Designing a nanobody against a Variovorax DUF1488 family protein

How does a binder grip a surface that mixes exposed backbone, greasy side chains and charges? Each needs a different partner, and every polar group taken out of water needs compensation. That was the problem posed by a site made of strands, loops and a helical flank on a DUF1488 family protein from an unclassified Variovorax.

The target sequence was: MQEASSRPFEYRGISISIKVDSAADSVFGHADLFANDEFKARLSLGSARSRPDEVRDRLRCLAKAKVDVWATCRSAMAH

The starting nanobody was: QVQLQESGGGLVQAGGSLKLSCTASGLTSSINAMGWFRQIARKKREFVASIRRSDGSTNYLDSVKGRFIISRDDAKNTLYLQMNSLKPEDTAVYYCAADTLGLSDGPIFAADYWGQGTQVTVSS

Predicted starting complex, target first:
């Protein structure tokens, strides 16, 4: 089972789980974002020519950026 | 937010053809790229093809190059995948995907919206 690459990590209270798989010459990955064990979003990347590490790094950055937007918008929309 | 609806899947004999469609609705102006992934039974989901909105550039999984053609109809907000010379190995659930994040660049296709998938079965 190829889940040894990571346990979920936490960023600003959101649990983020990243999985990346290669098949043939494709790379597919996703980041699942959870708040209090509730699924909130999935970010996905797929490409024919990227390395798995590139996709994982991009997903990590995208997930953190998504959380940052939520934190900003949540504060502004907390009314 | 965007909704994606696939259609056109089904059963076809090896060597045959199918054309998949994916209609996008909602905030479709936010879509920067669209594409297809597939999940073959007992295997990982894999990228198949993508097309970028800005310049129409396409990317393909090497094993489908020359057999599959991705295209889009901007007026209908519809993505197509023409699948020719189908092989039993192409049997999979095909998922439409859309990038509204603007992070698809070069060979990377980033998708944050997904359809429910459509089954394609290629019999020998």
């Amino acid at each position: 089972m190829q889940e040894a690459s990571s346990r979920p990590f936490e960023y600003r209270g959101i649990s983020i789980s990243i999985k990346v798989d290669s098949a043939a010459d494709s790379v597919f990955g996703h980041a699942d974002l959870f708040a209090n064990d509730e699924f909130k979003a999935r970010l996905s990347l797929g490409s024919a020519r990227s390395r798995p590490d590139e996709v994982r790094d991009r997903l990590r950055c995208l997930a953190k950026a998504k959380v940052d937007v939520w934190a900003t918008c949540r504060s502004a929309m907390a009314h | 937010q965007v909704q994606l609806q696939e259609s056109g899947g089904g059963l076809v004999q090896a060597g045959g053809s199918l054309k998949l469609s994916c209609t996008a609705s909602g905030l479709t102006s936010s879509i920067n790229a669209m594409g297809w992934f597939r999940q073959i039974a007992r295997k990982k989901r894999e990228f198949v093809a993508s097309i970028r909105r800005s310049d129409g550039s396409t990317n393909y999984l090497d094993s489908v190059k020359g057999r599959f053609i991705i295209s889009r109809d901007d007026a209908k907000n519809t993505l197509y995948l023409q699948m020719n010379s189908l092989k039993p190995e192409d049997t999979a659930v095909y998922y439409c995907a859309a990038d509204t994040l603007g992070l698809s660049d070069g060979p990377i296709f980033a998708a944050d919206y997904w359809g429910q998938g459509t089954q394609v079965t290629v019999s020998s």

All structures were predicted, and each outcome came from comparing computed interfaces, with nothing measured. Numbering ran sequentially along each chain, following no antibody scheme.

At the start, the binder's Phe109 and Ala111, in its CDR3 loop, made backbone hydrogen bonds with target Gly46 and Ser44. Its framework residues Phe37, Arg45 and Trp114 gathered around target Phe28.

1. With aspartate 99 changed to glutamate and isoleucine 108 to valine, the binder was predicted to underperform the starting design. Its Asp99 had lacked a steady partner, while Ile108 had rested on target Leu45. The mutant could not be placed reliably, so lost packing was only a possible cause.

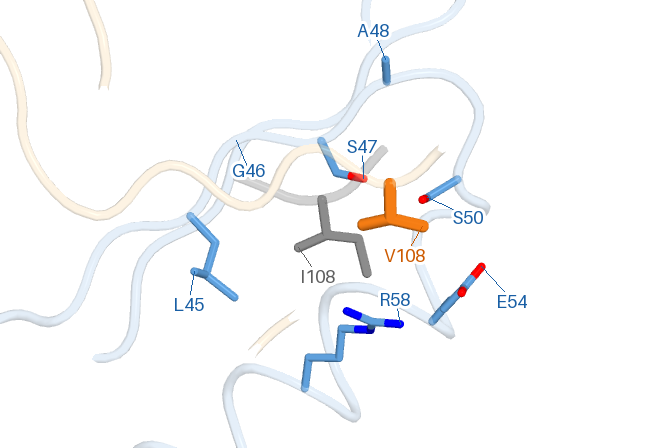
Isoleucine 108 to valine near target Leu45 and Arg58, with the old side chain gray, the new one orange and target residues blue. Throughout, dashed lines are the polar contacts of just the one model drawn; a bond that most other predictions lack is treated as absent in the text.

2. Changing phenylalanine 109 to tyrosine and aspartate 112 to serine plausibly weakened predicted binding. The binder's Phe109 had bonded to target Gly46 through its backbone, and Asp112 had grazed target Arg42 and Leu43. No dependable structure emerged to separate the two effects.

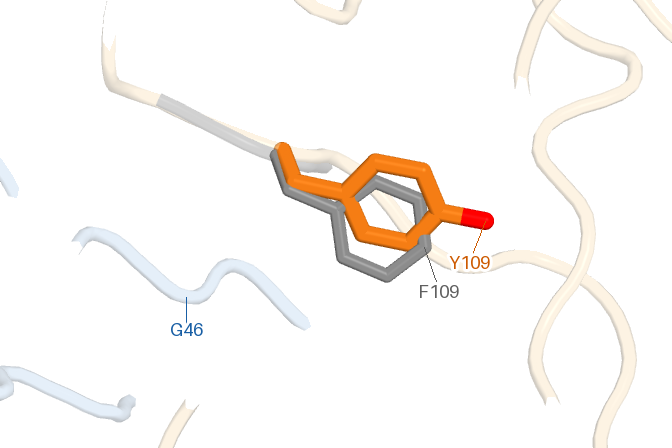
Phenylalanine 109 to tyrosine, beside target Gly46.

3. When asparagine 59 went to tyrosine and leucine 103 to tryptophan, computed binding stayed about flat. Neither residue at 59 held a steady contact. Leu103 had touched target Leu62 and made a backbone hydrogen bond to target Arg58; tryptophan lost that bond but spread across target Leu43, Leu62, Ala65 and Lys66. Packing by the binder's Pro107 and Ala110 disappeared, perhaps cancelling the gain, and neither substitution was kept.

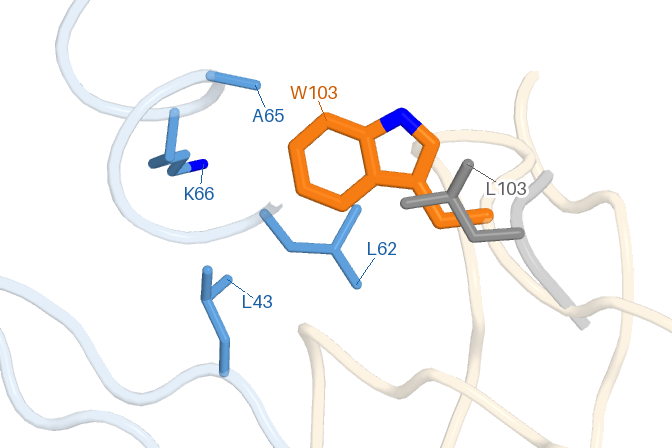
Leucine 103 to tryptophan, with target Leu43, Leu62, Ala65 and Lys66.

4. With leucine 103 changed to phenylalanine, isoleucine 108 to threonine and alanine 111 to arginine, the modelled binder fell behind the starting design. The original residues had met target Leu62, Leu45 and Ser44, respectively. Extra bulk or polarity may have disturbed that fit, but the new arrangement was uncertain.

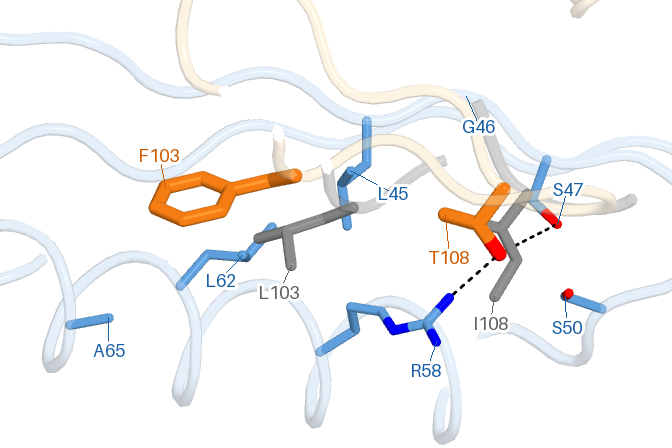
Isoleucine 108 to threonine and leucine 103 to phenylalanine, with target Leu45, Arg58 and Leu62.

5. Changing proline 107 to arginine and isoleucine 108 to aspartate plausibly strengthened predicted binding. Arg107 preserved proline's contact with target Arg49 and added a hydrogen bond to target Ser50. Asp108 still lay against target Leu45, but also hydrogen-bonded to target Ser47 and Ser50 and formed a salt bridge with target Arg58. The pair apparently satisfied polar groups that hydrocarbon side chains could not, although the binder's Ala110 lost its packing. Both substitutions were carried forward.

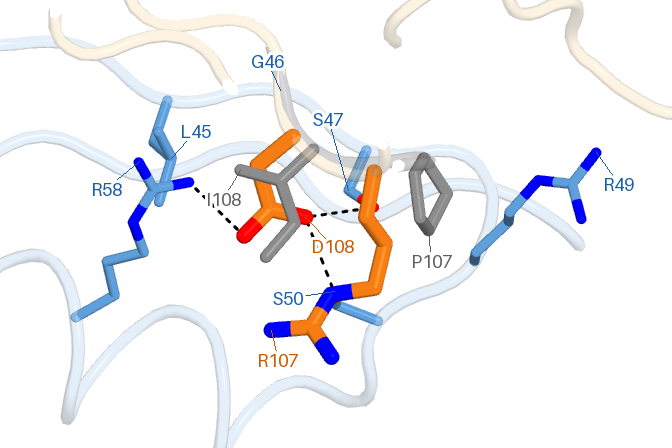
Isoleucine 108 to aspartate and proline 107 to arginine, with target Ser47, Arg49, Ser50 and Arg58.

6. When leucine 101 went to phenylalanine and serine 104 to alanine, expected binding went down. Leu101 had only brushed target Leu43 and Lys66, as Ser104 had target Arg58. Those light contacts did not explain the loss, and the mutant's placement was unresolved.

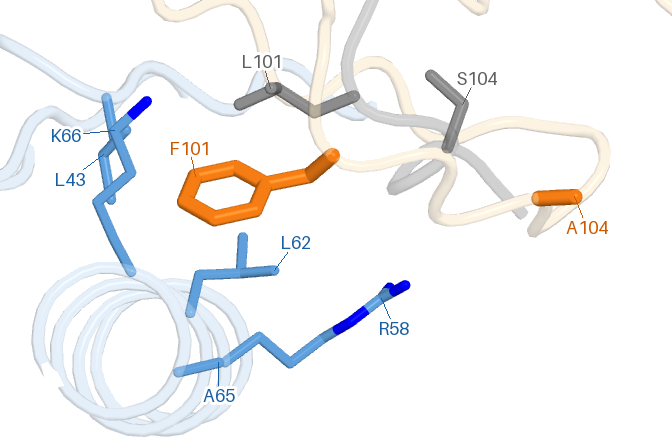
Leucine 101 to phenylalanine and serine 104 to alanine, with target Leu43, Arg58 and Lys66.

7. With phenylalanine 109 to tyrosine as its only substitution, the binder was predicted to underperform the best design so far. Tyrosine could in principle make the same backbone bond to target Gly46, so its added hydroxyl seemed to be the liability, though no trustworthy structure showed why.

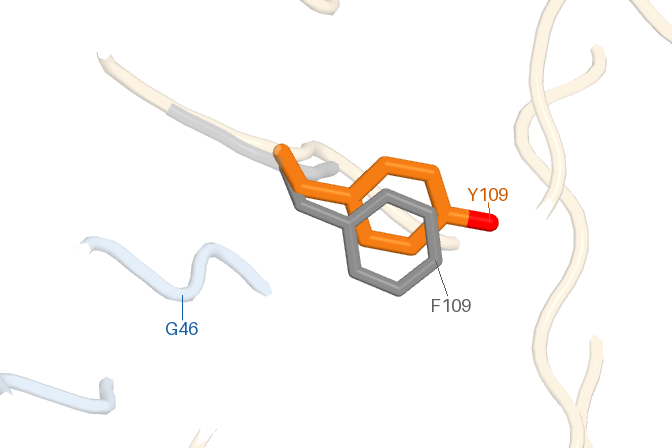
Phenylalanine 109 to tyrosine, next to target Gly46.

8. Changing leucine 101 to proline, leucine 103 to serine and aspartate 108 to glycine plausibly made predicted binding far worse. Glycine removed the carboxylate that had paired with target Arg58, and serine replaced the leucine lying against target Leu62. Proline and glycine may also have unsettled the loop, but the complex could not be modelled with confidence.

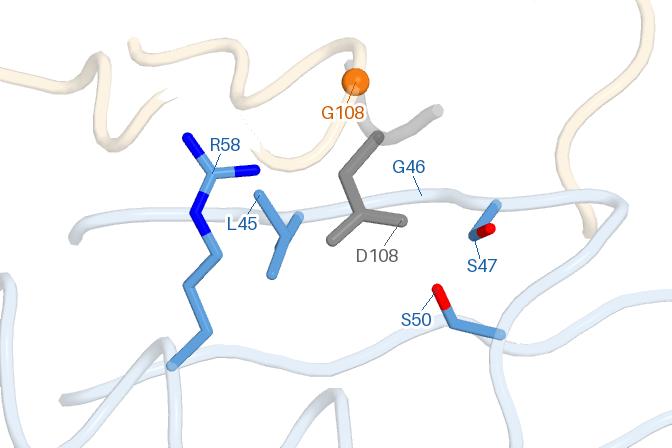
Aspartate 108 to glycine, laid onto the earlier design's pose, with target Ser47, Ser50 and Arg58.

9. When leucine 103 went to proline and aspartate 112 to glutamate, computed binding fell. Leu103 had engaged target Arg58 and Leu62, whereas Asp112 had scarcely reached target Arg42. Proline could have distorted the backbone, although the mutant's geometry was too uncertain to assign blame.

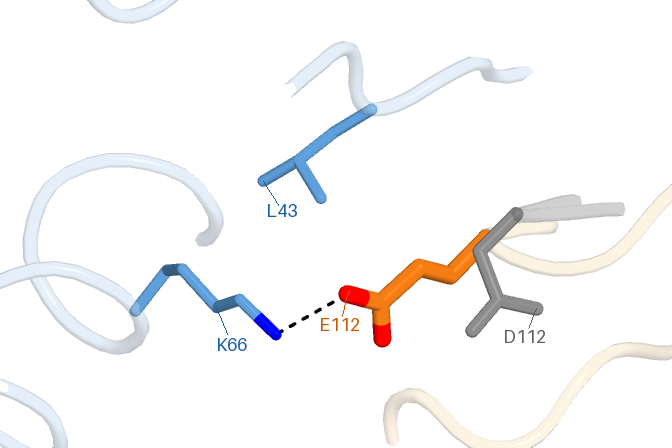
Aspartate 112 to glutamate, with target Leu43 and Lys66.

10. With arginine 107 changed to phenylalanine and phenylalanine 109 to valine, the modelled binder fell far below the best design so far and had no clear placement. A phenyl ring could not offer a hydrogen bond like Arg107's to target Ser50, and branched valine might have disturbed the backbone pairing with target Gly46.

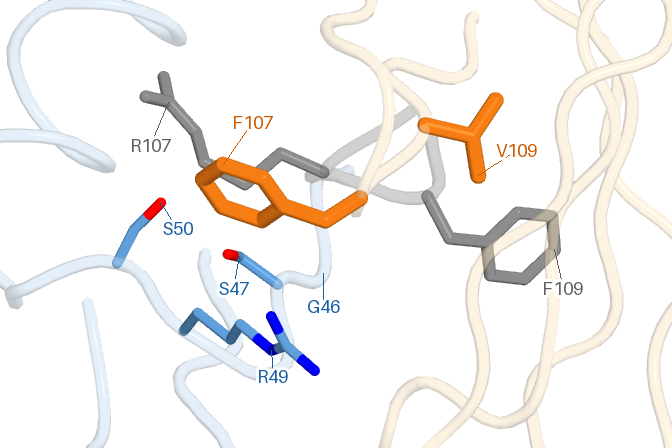
Arginine 107 to phenylalanine and phenylalanine 109 to valine, with target Gly46, Arg49 and Ser50.

11. Changing serine 104 to glycine, arginine 107 to valine and aspartate 108 to isoleucine plausibly reduced predicted binding. Position 104 still skimmed target Arg58, and Val107 traded arginine's contacts for a backbone bond to target Ser47. Ile108 retained target Leu45 but lost both hydrogen bonds and the salt bridge, suggesting that packing alone served this spot less well.

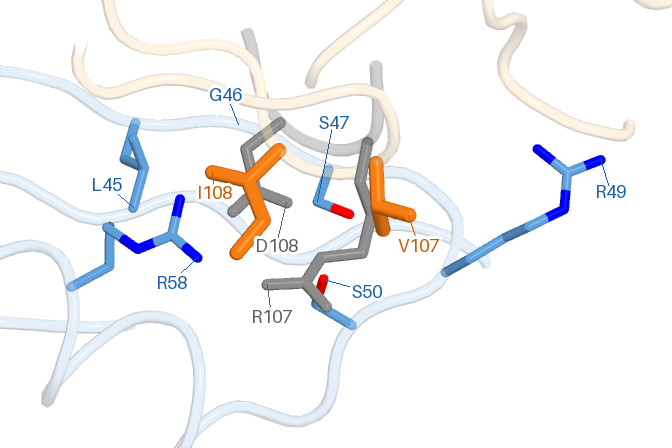
Aspartate 108 to isoleucine and arginine 107 to valine, with target Leu45, Ser47, Ser50 and Arg58.

12. When leucine 101 went to phenylalanine, alanine 111 to threonine and aspartate 112 to glutamate, expected binding went up. Phe101 and Glu112 turned glancing contacts into packing against target Leu43, and Glu112 formed a salt bridge with target Lys66, probably helped by its extra length. Thr111 preserved the backbone bond to target Ser44, while the binder's Phe47 lost one to target Ser26. All three were kept, including two that had appeared in losing combinations.

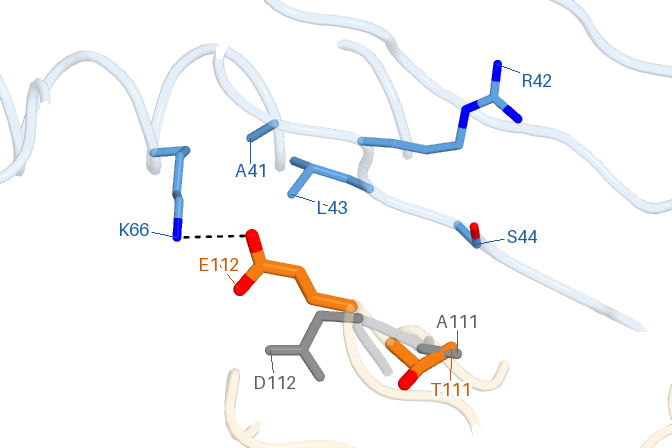
Aspartate 112 to glutamate and alanine 111 to threonine, with target Leu43, Ser44 and Lys66.

13. With phenylalanine 101 returned to leucine and threonine 111 changed to lysine, the binder was predicted to trail the best design so far by a wide margin. No reliable complex emerged. Losing the ring may have loosened packing against target Leu43, or lysine may have crowded the pairing with target Ser44.

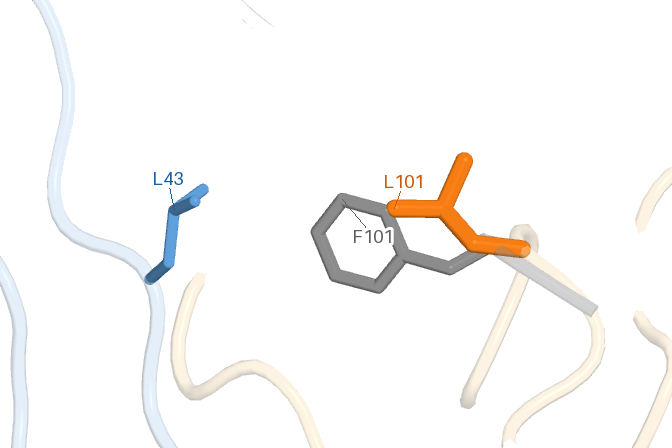
Phenylalanine 101 to leucine, laid onto the earlier design's pose, beside target Leu43.

14. Changing aspartate 99 to glutamate and phenylalanine 109 to leucine plausibly improved predicted binding. Where Asp99 had found no steady partner, the longer Glu99 formed a salt bridge with target Arg58, and Leu109 maintained the backbone bond to target Gly46. In exchange, the binder's Asp105 lost its bridge to that arginine, and Asp108 swapped its hydrogen bonds for packing against target Ser47. Both substitutions were retained.

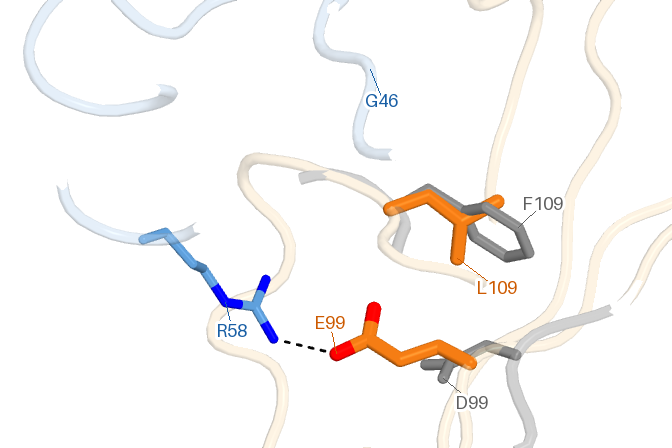
Phenylalanine 109 to leucine and aspartate 99 to glutamate, with target Gly46 and Arg58.

15. When arginine 107 went to aspartate and threonine 111 to glutamine, computed binding dropped sharply. By then Arg107 had a backbone bond to target Ser47 and a salt bridge with target Glu54, so reversing its charge probably introduced repulsion. With the new geometry uncertain, disruption of Thr111's pairing with target Ser44 was also possible.

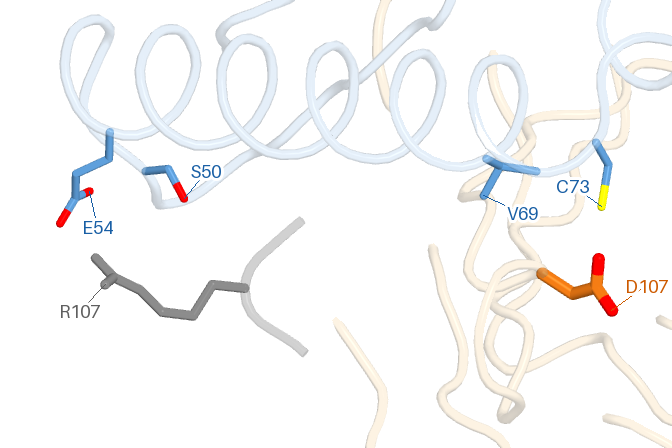
Arginine 107 to aspartate, laid onto the earlier design's pose, with target Ser50 and Glu54.

16. With leucine 109 changed to asparagine, the modelled binder greatly underperformed the best design so far and could not be positioned reliably. Leucine's steady contact had been through its backbone, to target Gly46. Yet a polar residue of similar size could not replace it, suggesting that hydrophobicity helped seat the loop.

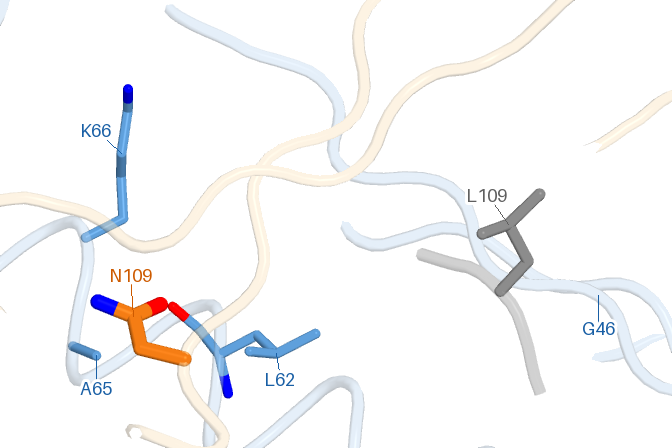
Leucine 109 to asparagine, laid onto the earlier design's pose, with target Gly46 and Leu62.

17. Changing glutamate 112 to leucine plausibly left predicted binding far weaker. Leucine might still have touched target Leu43, but could not form glutamate's salt bridge with target Lys66. This single substitution pointed to the value of the charge, although the new contacts were unresolved.

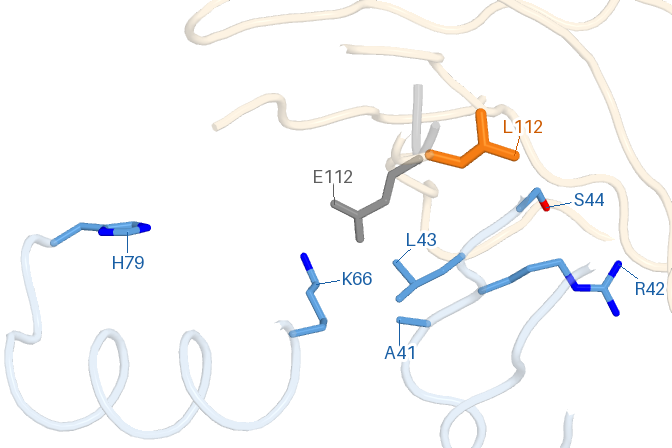
Glutamate 112 to leucine, with target Arg42, Leu43 and Lys66.

18. When asparagine 59 went to methionine, expected binding rose. Asparagine had held no steady contact, whereas methionine lay against target Ala48 and Arg49. Its flexible chain may have fitted where tyrosine, in an earlier background, had not. The binder's Arg107 also gained a backbone bond to target Ser50, while Asp108 stopped packing against target Ser47. The substitution was kept.

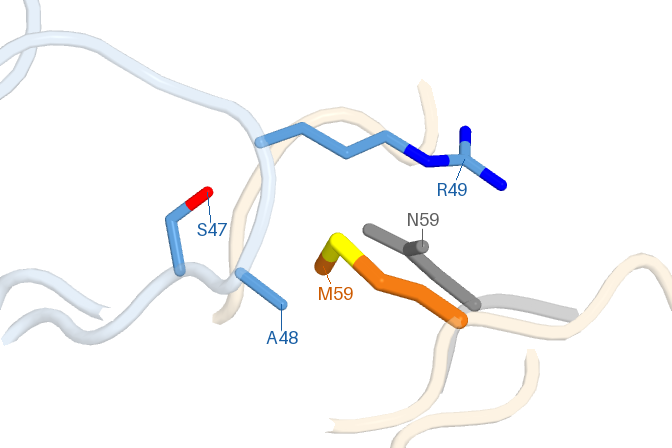
Asparagine 59 to methionine, with target Ser47, Ala48 and Arg49.

Mutant 18 was the best design overall, predicted to be far better than the start, with a confidently modelled interface. It carried Met59, Glu99, Phe101, Arg107, Asp108, Leu109, Thr111 and Glu112.

Its sequence was: QVQLQESGGGLVQAGGSLKLSCTASGLTSSINAMGWFRQIARKKREFVASIRRSDGSTMYLDSVKGRFIISRDDAKNTLYLQMNSLKPEDTAVYYCAAETFGLSDGRDLATEYWGQGTQVTVSS

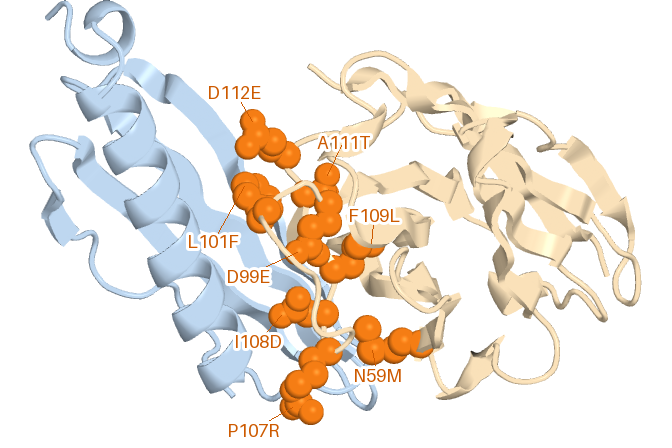
The final complex, with the target pale blue, the binder pale orange and side chains that differ from the start as orange spheres.

So what did this target want? The predictions favored backbone pairing from binder positions 109 and 111 to target Gly46 and Ser44, with framework packing around target Phe28. Position 109 did best with nonpolar leucine or phenylalanine, and 111 with compact alanine or threonine.

Around that core, they favored matched charges: binder Glu99 and Asp108 against target Arg58, binder Arg107 against target Glu54, and binder Glu112 against target Lys66. Hydrophobic Phe101 and Met59 added packing against target Leu43 and Ala48, respectively. Only Met59's gain was isolated; the others came in groups.

They most directly disfavored tyrosine or asparagine at 109 and leucine in place of the acid at 112. Proline at 101 or 103, long side chains at 111 and replacing Arg107 or Asp108 also looked worth avoiding, though these were tested only in combination.